# Side-chain recognition between a minibinder and DNA polymerase III subunit chi

The target is DNA polymerase III subunit chi from Vibrio.

Target sequence: MTVVTFYVLQDDSPQSSDAGFEEYVLFLLGHFASQNAKIYLNCADKSHAHRWDDKLFAQNATHFIAHNLIGEGPRYGSPLEIGHEGLKPSFNRNLVININLENSETIFARSASQVIEFVPCSEKQKQAARERFKRYREAGAEVQTVNVDTSH

Starting minibinder sequence: NRKFRIYLRLYLQYKGWLEFYIRDFFKSSDEEEREILREAIIETFKKLVEAGEKLVEIIEEMLR

Modelled complex:
């Protein structure tokens, strides 16, 4: 009973760049944290996860989201758990946000009730996203798409 | 000002963890989950107090 939403990034939009995409992910993290979501952020690898840990730690007080790398801190975790490919979300996560954009195989159909995926703009990453879309459907997840609004 | 920013962020981290655990503790009816949260609350509160004490020391130096 997993609902997967693919956020489709628009060509030539701010979100289509690496920096703009990272800012959009920060926006989504703040939004869902304010709604008391228990978030797992899935990075590509350990180095990627540590860069996000640093980024979140550096936020000013107004935008600070309490967070932890998976395996650190108390067993229960925090509102925002950061992991990477090869790890599983902790037992109490209700939202996965996947930013491992080049992986075509790993899906989160049994990991949380909600999953956010992205369809990026490069052909390589689009193709990986299409494969993940197919795998979610084959796993019986409810899959939908949303176009990211570029007018903001 | 580097020490101040680091300890302020650490304080914000523990404060956010603590609020999360307290909220979930009072929503939970699962006894095992409540035990995990009790431990997390006590541990995190200790860390929050320690970070707060360090911030007071730094502020006193800055205002001197």
């Amino acid at each position: 009973m997993t609902v997967v939403t693919f956020y489709v990034l628009q060509d030539d939009s701010p979100q289509s760049s690496d920096a703009g995409f990272e800012e959009y992910v920060l926006f989504l993290l703040g939004h869902f944290a304010s709604q008391n979501a228990k978030i797992y952020l899935n990075c590509a690898d350990k180095s990627h996860a540590h860069r996000w840990d640093d980024k979140l730690f550096a936020q000013n007080a107004t935008h600070f989201i309490a967070h932890n790398l998976i395996g650190e801190g108390p067993r229960y975790g925090s509102p925002l758990e950061i992991g990477h490919e090869g790890l599983k979300p902790s037992f109490n996560r209700n939202l996965v946000i996947n930013i491992n954009l080049e992986n075509s195989e790993t899906i989160f159909a049994r990991s949380a009730s909600q999953v956010i995926e992205f369809v990026p703009c490069s052909e390589k990453q689009k193709q990986a996203a299409r494969e993940r879309f197919k795998r979610y459907r084959e796993a019986g997840a409810e899959v939908q798409t949303v176009n990211v609004d570029t007018s903001h | 000002n580097r020490k101040f920013r680091i300890y302020l962020r650490l304080y914000l981290q523990y404060k956010g963890w603590l609020e999360f655990y307290i909220r979930d503790f009072f929503k939970s009816s699962d006894e095992e989950e409540r035990e995990i949260l009790r431990e997390a609350i006590i541990e995190t509160f200790k860390k929050l107090v320690e970070a707060g004490e360090k911030l007071v020391e730094i502020i006193e130096e800055m205002l001197r």

All structures and binding outcomes described here are computational predictions, and none has been measured.

## The Y76 loop and the F57 patch

The first design changes the binder from F to L at position 20 and from I to L at position 36. It ranks about level with the starting sequence, which remains the running best. On the binder's first helix, L20 keeps the phenylalanine's contacts with target K38, S78 and P79 but misses Y76 and G77. On the second helix, L36 holds target Y76 and releases R75. A smaller hydrophobic footprint appears adequate here.

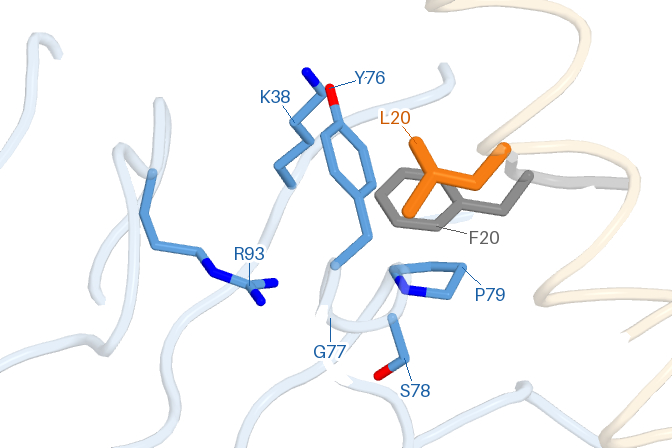
F to L at position 20, with the old side chain gray, the new one orange, and target residues including K38, Y76, S78 and P79 blue. Here and below, any dashes link polar atoms that lie close in one sampled model; a bond that most other predictions lack is treated as absent in the text.

Mutating R to Y at position 9, in the first helix, is predicted to diminish binding. The arginine lies against target F57, A58 and F64 and hydrogen-bonds to the backbone of F57 and A58. Tyrosine keeps the aromatic neighbours but bonds to target H67 instead. The trade suggests that backbone carbonyls at the end of a target helix are better served by arginine's charged donors.

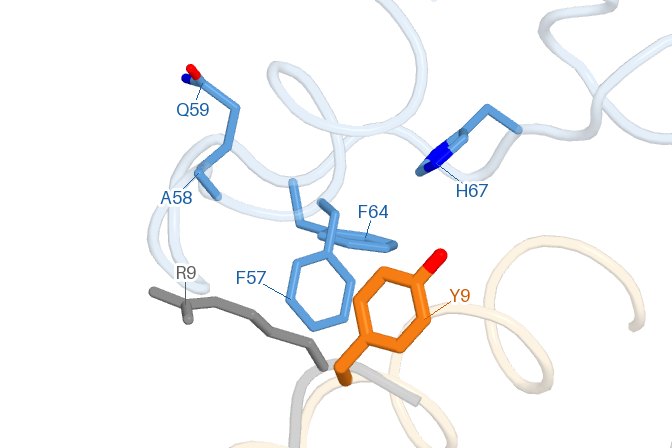
R to Y at position 9, beside target F57, A58, F64 and H67.

With L to T at position 37, in the second helix, the modelled interface deteriorates. Leucine rests on target Y76, whereas the shorter, more polar threonine has no lasting contact. Binder F20 and D24 also lose their hold on Y76, although binder A40 now touches it. L37 probably helps seat this ring between the helices.

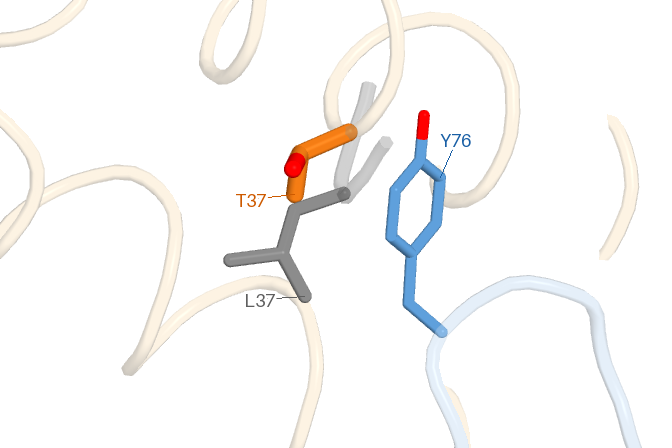
L to T at position 37, with target Y76.

The next design combines G to W at position 16 with I to W at position 36, and ranks far lower. Originally, G16 in the first helix only grazes target A66, while I36 lies against target R75 and Y76. The mutant cannot be placed reliably on the target. Crowding by the large rings is plausible, but neither mutation can be singled out.

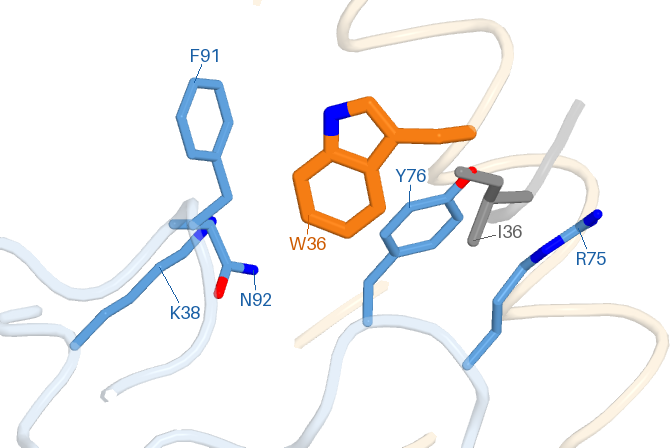
I to W at position 36, shown with target K38, R75, Y76 and F91.

Together, L to M at position 37 and T to M at position 44 are predicted to be tolerated, without displacing the running best. M37 preserves the contact with target Y76, as might be expected of a long nonpolar chain. Further along the second helix, M44 settles against target P74, which threonine only brushed. Binder Y21 gains hydrogen bonds to the target backbone, but losses elsewhere, including binder F20's contact with target Y76, may offset them.

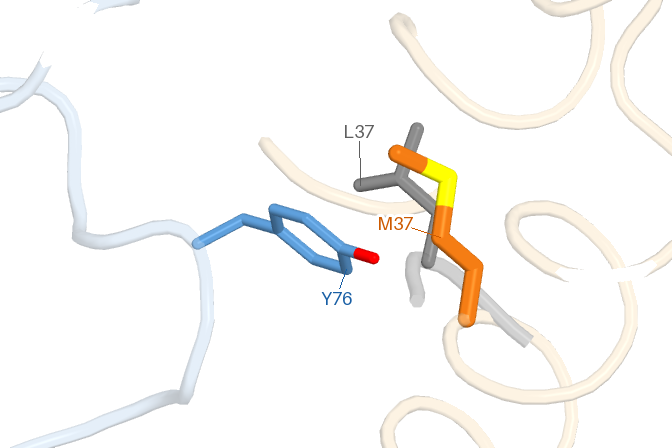
L to M at position 37, next to target Y76.

A to D at position 40 is predicted to boost binding, and this design becomes the running best. The alanine, on the second helix, scarcely reaches target P74. Aspartate sits against that proline and hydrogen-bonds to the backbone of target R75 and Y76. The likely benefit is a carboxylate placed where the loop exposes its amide NH groups.

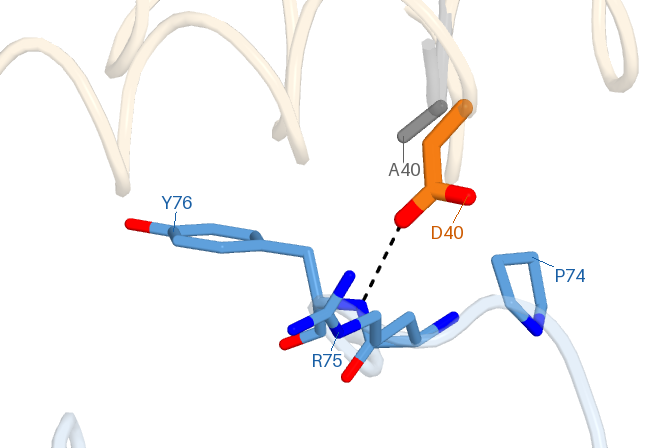
A to D at position 40, with target P74, R75 and Y76.

## Around K38, H67 and the interface rim

With D40 carried forward, a design pairing F to H at position 20 with D to I at position 24 ranks far lower. H20 touches target K38, S78 and P79, as leucine did, but is more polar. I24, on the first helix, gives up the aspartate's salt bridge to target K38 and its hydrogen bond to target Y76. Binder D40 also loosens its grip on the loop while gaining a salt bridge to target R75. Both the lost charge and the polar ring could contribute.

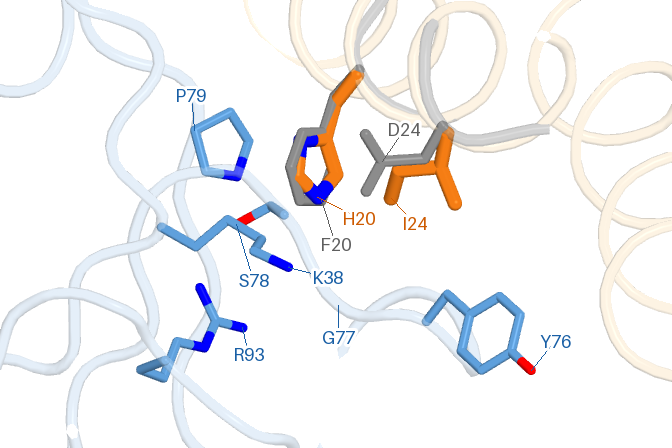
F to H at position 20 and D to I at position 24, among target K38, Y76, S78 and P79.

The modelled interface deteriorates sharply when L to I at position 12 accompanies Q to W at position 13, both in the first helix. I12 retains the contacts with target A61 and F64. W13 lies against target F57, F64 and H67 but lacks glutamine's hydrogen bonds to H67, and binder R9, L10 and W17 all shed interactions despite some gains. The bulky indole may disturb its neighbours, though its effect is not isolated.

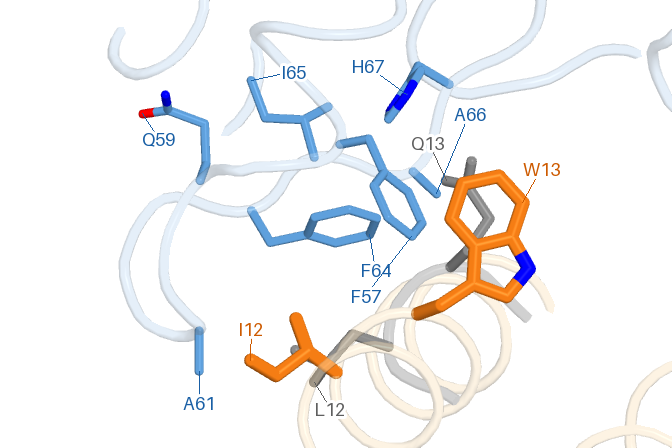
L to I at position 12 and Q to W at position 13, facing target F57, A61, F64 and H67.

Changing E to A at position 33 and I to T at position 36 leaves the ranking essentially unchanged, and neither mutation is kept. A33 no longer reaches target Y76, while T36, branched like isoleucine, still meets target R75 and Y76. The glutamate's contact from the second helix therefore seems dispensable.

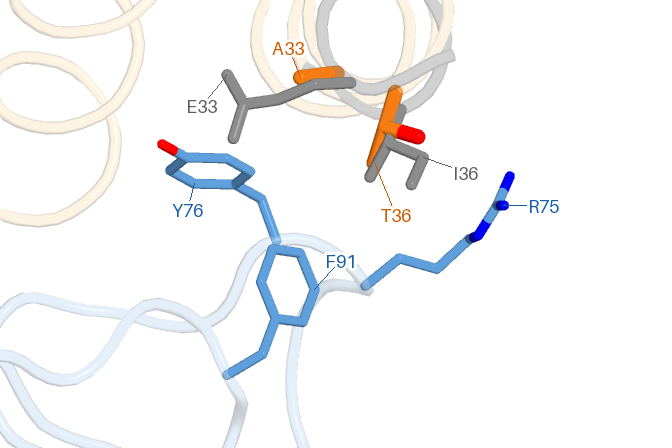
E to A at position 33 and I to T at position 36, near target R75, Y76 and F91.

Q to H at position 13 with L to K at position 37 is predicted to be severely damaging. The binder adopts a different pose, in which H13 touches target F64, A66 and P79 and leaves H67, while K37 has no stable partner. A charge replacing the leucine beside target Y76 may be unfavorable, but the rearrangement cannot be assigned to either mutation alone.

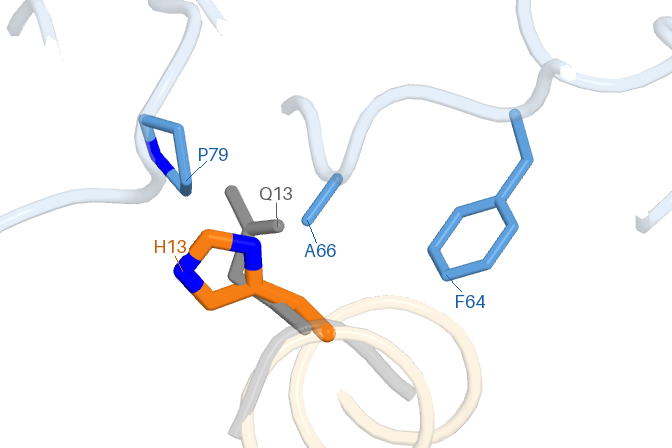
Q to H at position 13, with the old binder laid onto the new pose beside target F64, A66 and P79.

F to K at position 26 is predicted to be neutral, so the running best stands. Neither residue makes a persistent target contact from this site on the first helix, which probably explains why such a large chemical change matters so little.

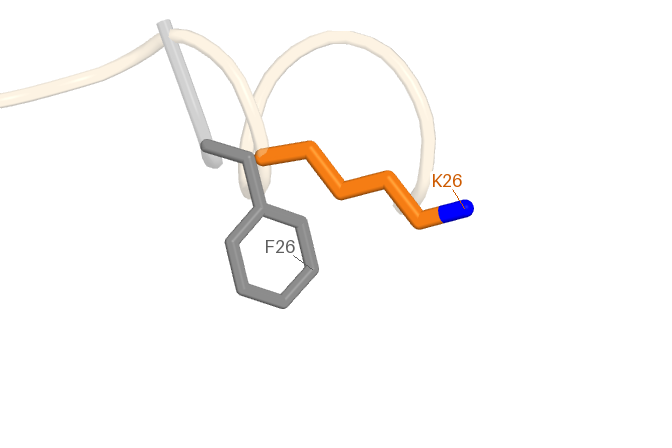
F to K at position 26, with no target residue near enough to be drawn.

A design carrying G to F at position 16 ranks lower. Glycine only skims target A66 and P79. Phenylalanine presses against target F64 and A66, while binder F20 loses touch with target G77. The added contact does not pay, perhaps because glycine lets the helix approach more closely than a ring allows.

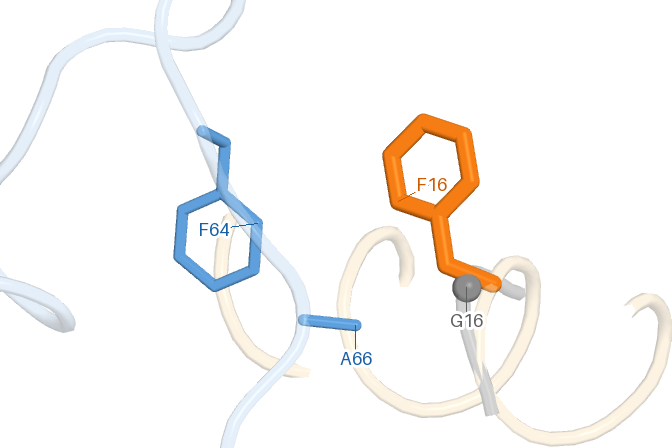
G to F at position 16, opposite target F64 and A66.

When W to Q at position 17 is combined with D to E at position 24, the modelled interface improves, and both mutations join D40 in the running best. On the first helix, Q17 keeps the contact with target P74, gives up tryptophan's contact with A66 and bond to the H67 backbone, and hydrogen-bonds to target S78. E24 preserves the salt bridge to target K38 and the bond to Y76, and its longer chain now also lies along the lysine. Either the new polar pairing or the extra reach could account for the gain.

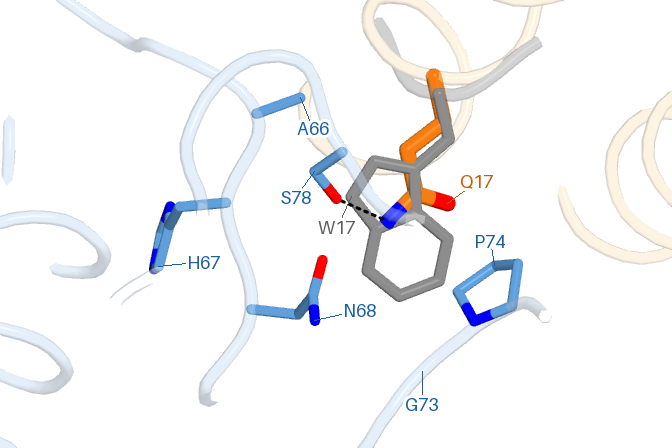
W to Q at position 17, surrounded by target A66, H67, P74 and S78.

## The target backbone and the surfaces around F64 and Y76

Q to I at position 13 together with D to E at position 40 ranks about the same as the new running best and is not carried forward. I13 exchanges the hydrogen bond to the target H67 backbone for nonpolar contact with F57, while staying against F64. E40 reproduces aspartate's bonds to the backbone of target R75 and Y76. In this pairing either acid appears to serve, and glutamine's hydrogen bond is not essential.

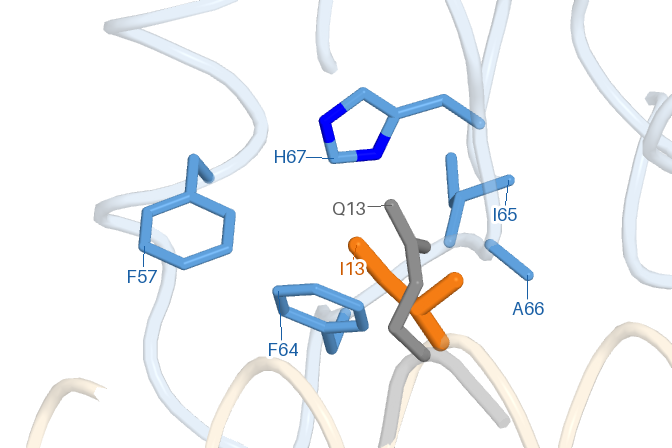
Q to I at position 13, with target F57, F64 and H67.

Introducing I to P at position 36 is predicted to diminish binding. Isoleucine covers target R75 and Y76, whereas proline makes only a glancing contact with R75. Leucine and threonine both kept the Y76 contact, so its loss may matter, as may proline's tendency to distort a helix.

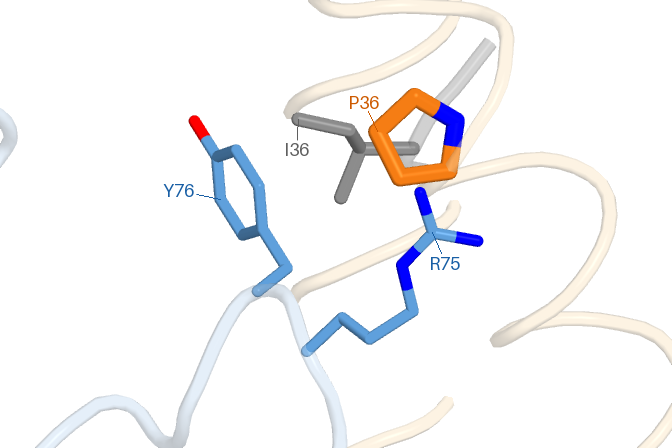
I to P at position 36, alongside target R75 and Y76.

The design with E to Q at position 24 and L to I at position 37 ranks lower. Both new residues still touch target Y76, and Q24 keeps the hydrogen bond to it, but the neutral amide loses the salt bridge and packing with target K38. The missing charge is the most visible explanation, although isoleucine's different shape could also contribute.

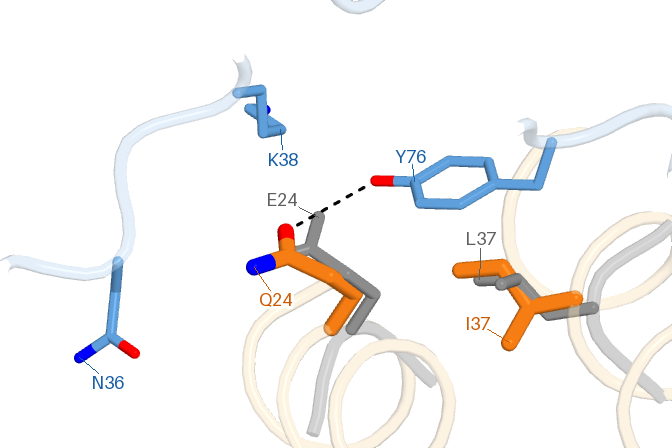
E to Q at position 24 and L to I at position 37, with target N36, K38 and Y76.

Pairing R to Y at position 9 with Q to N at position 13 is predicted to be damaging. N13 retains the contact with target F64 and the bond to the H67 backbone. Y9 bonds to the backbone of target Q59 in place of F57 and A58. This agrees with the earlier result for tyrosine alone, but leaves asparagine's own effect unknown.

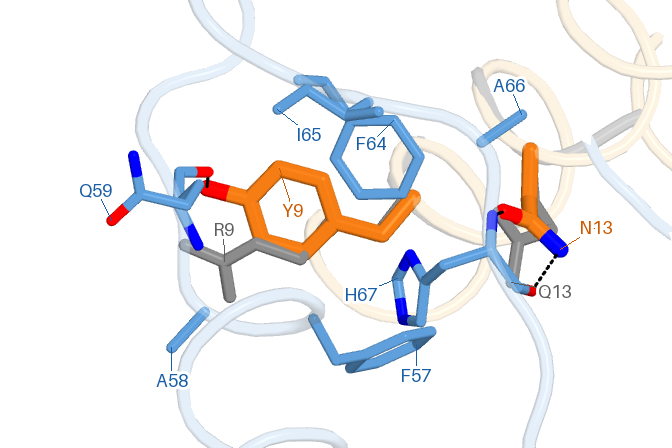
R to Y at position 9 and Q to N at position 13, near target F57, A58, Q59, F64 and H67.

F to K at position 20 is predicted to diminish binding greatly. Phenylalanine spans target K38, Y76, S78 and P79, and with lysine no dependable binding pose emerges. Removing a hydrophobic surface while bringing a positive charge near target K38 is a plausible cause, though there are no reliable new contacts to confirm it.

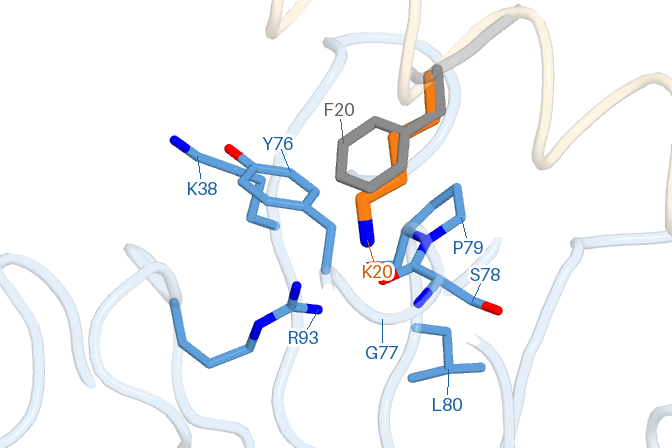
F to K at position 20, with the variant laid onto the earlier pose beside target K38, Y76, S78 and P79.

With R to F at position 9, the design ranks lower. The ring spreads over target F57, Q59, N60, A61 and F64, but cannot supply arginine's hydrogen bonds to the F57 and A58 backbone, and binder L10 slips off target F57. As with tyrosine, aromatic contact seems a poor substitute for those bonds.

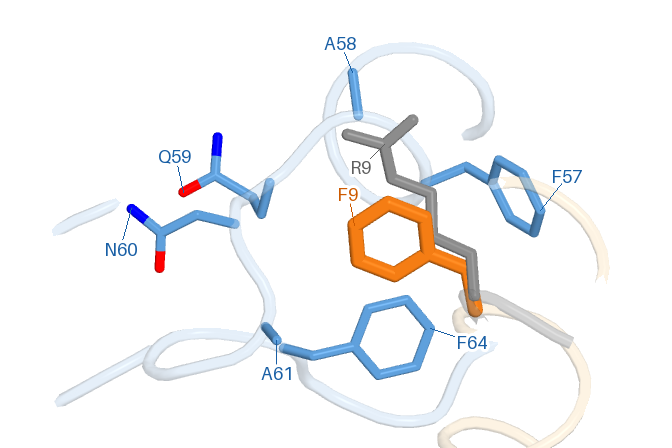
R to F at position 9, among target F57, A58, Q59, N60, A61 and F64.

## The interface as a whole

The best design overall carries A to D at position 40, W to Q at position 17 and D to E at position 24. It ranks far higher than the starting design, and its interface is predicted with confidence.

Final sequence: NRKFRIYLRLYLQYKGQLEFYIREFFKSSDEEEREILREDIIETFKKLVEAGEKLVEIIEEMLR

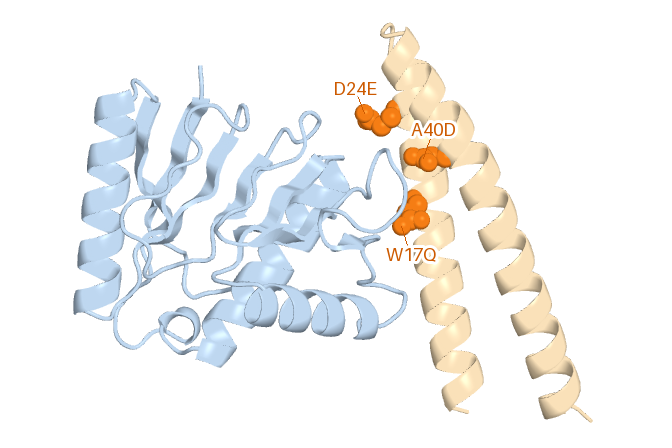
The final complex, with the target pale blue, the binder pale orange and the mutated side chains Q17, E24 and D40 as orange spheres.

The predictions favor a binder that satisfies the target's exposed backbone at both ends of the site. Arginine at position 9 donates hydrogen bonds to target F57 and A58, and an acid at position 40 accepts them from target R75 and Y76. Between these, the preferred combination is glutamine at position 17, facing target S78, with glutamate at position 24, bridging target K38 and Y76. Their benefit is seen only as a pair.

The models also favor hydrophobic support for the target's Y76 loop. Phenylalanine at position 20 and leucine at position 37 supply it alongside binder Y21, with leucine and methionine, respectively, tolerated in paired mutations. Binder positions 26, 33 and 44 appear more permissive, position 36 accepts leucine or threonine, and position 13 accepts isoleucine alongside E40.

The predictions argue against aromatic residues at position 9, a large ring at position 16, lysine at position 20, proline at position 36 and threonine at position 37. Less certainly, because the evidence comes from paired mutations, they also disfavor rings at position 13, tryptophan at position 36, lysine at position 37 and loss of the negative charge at position 24.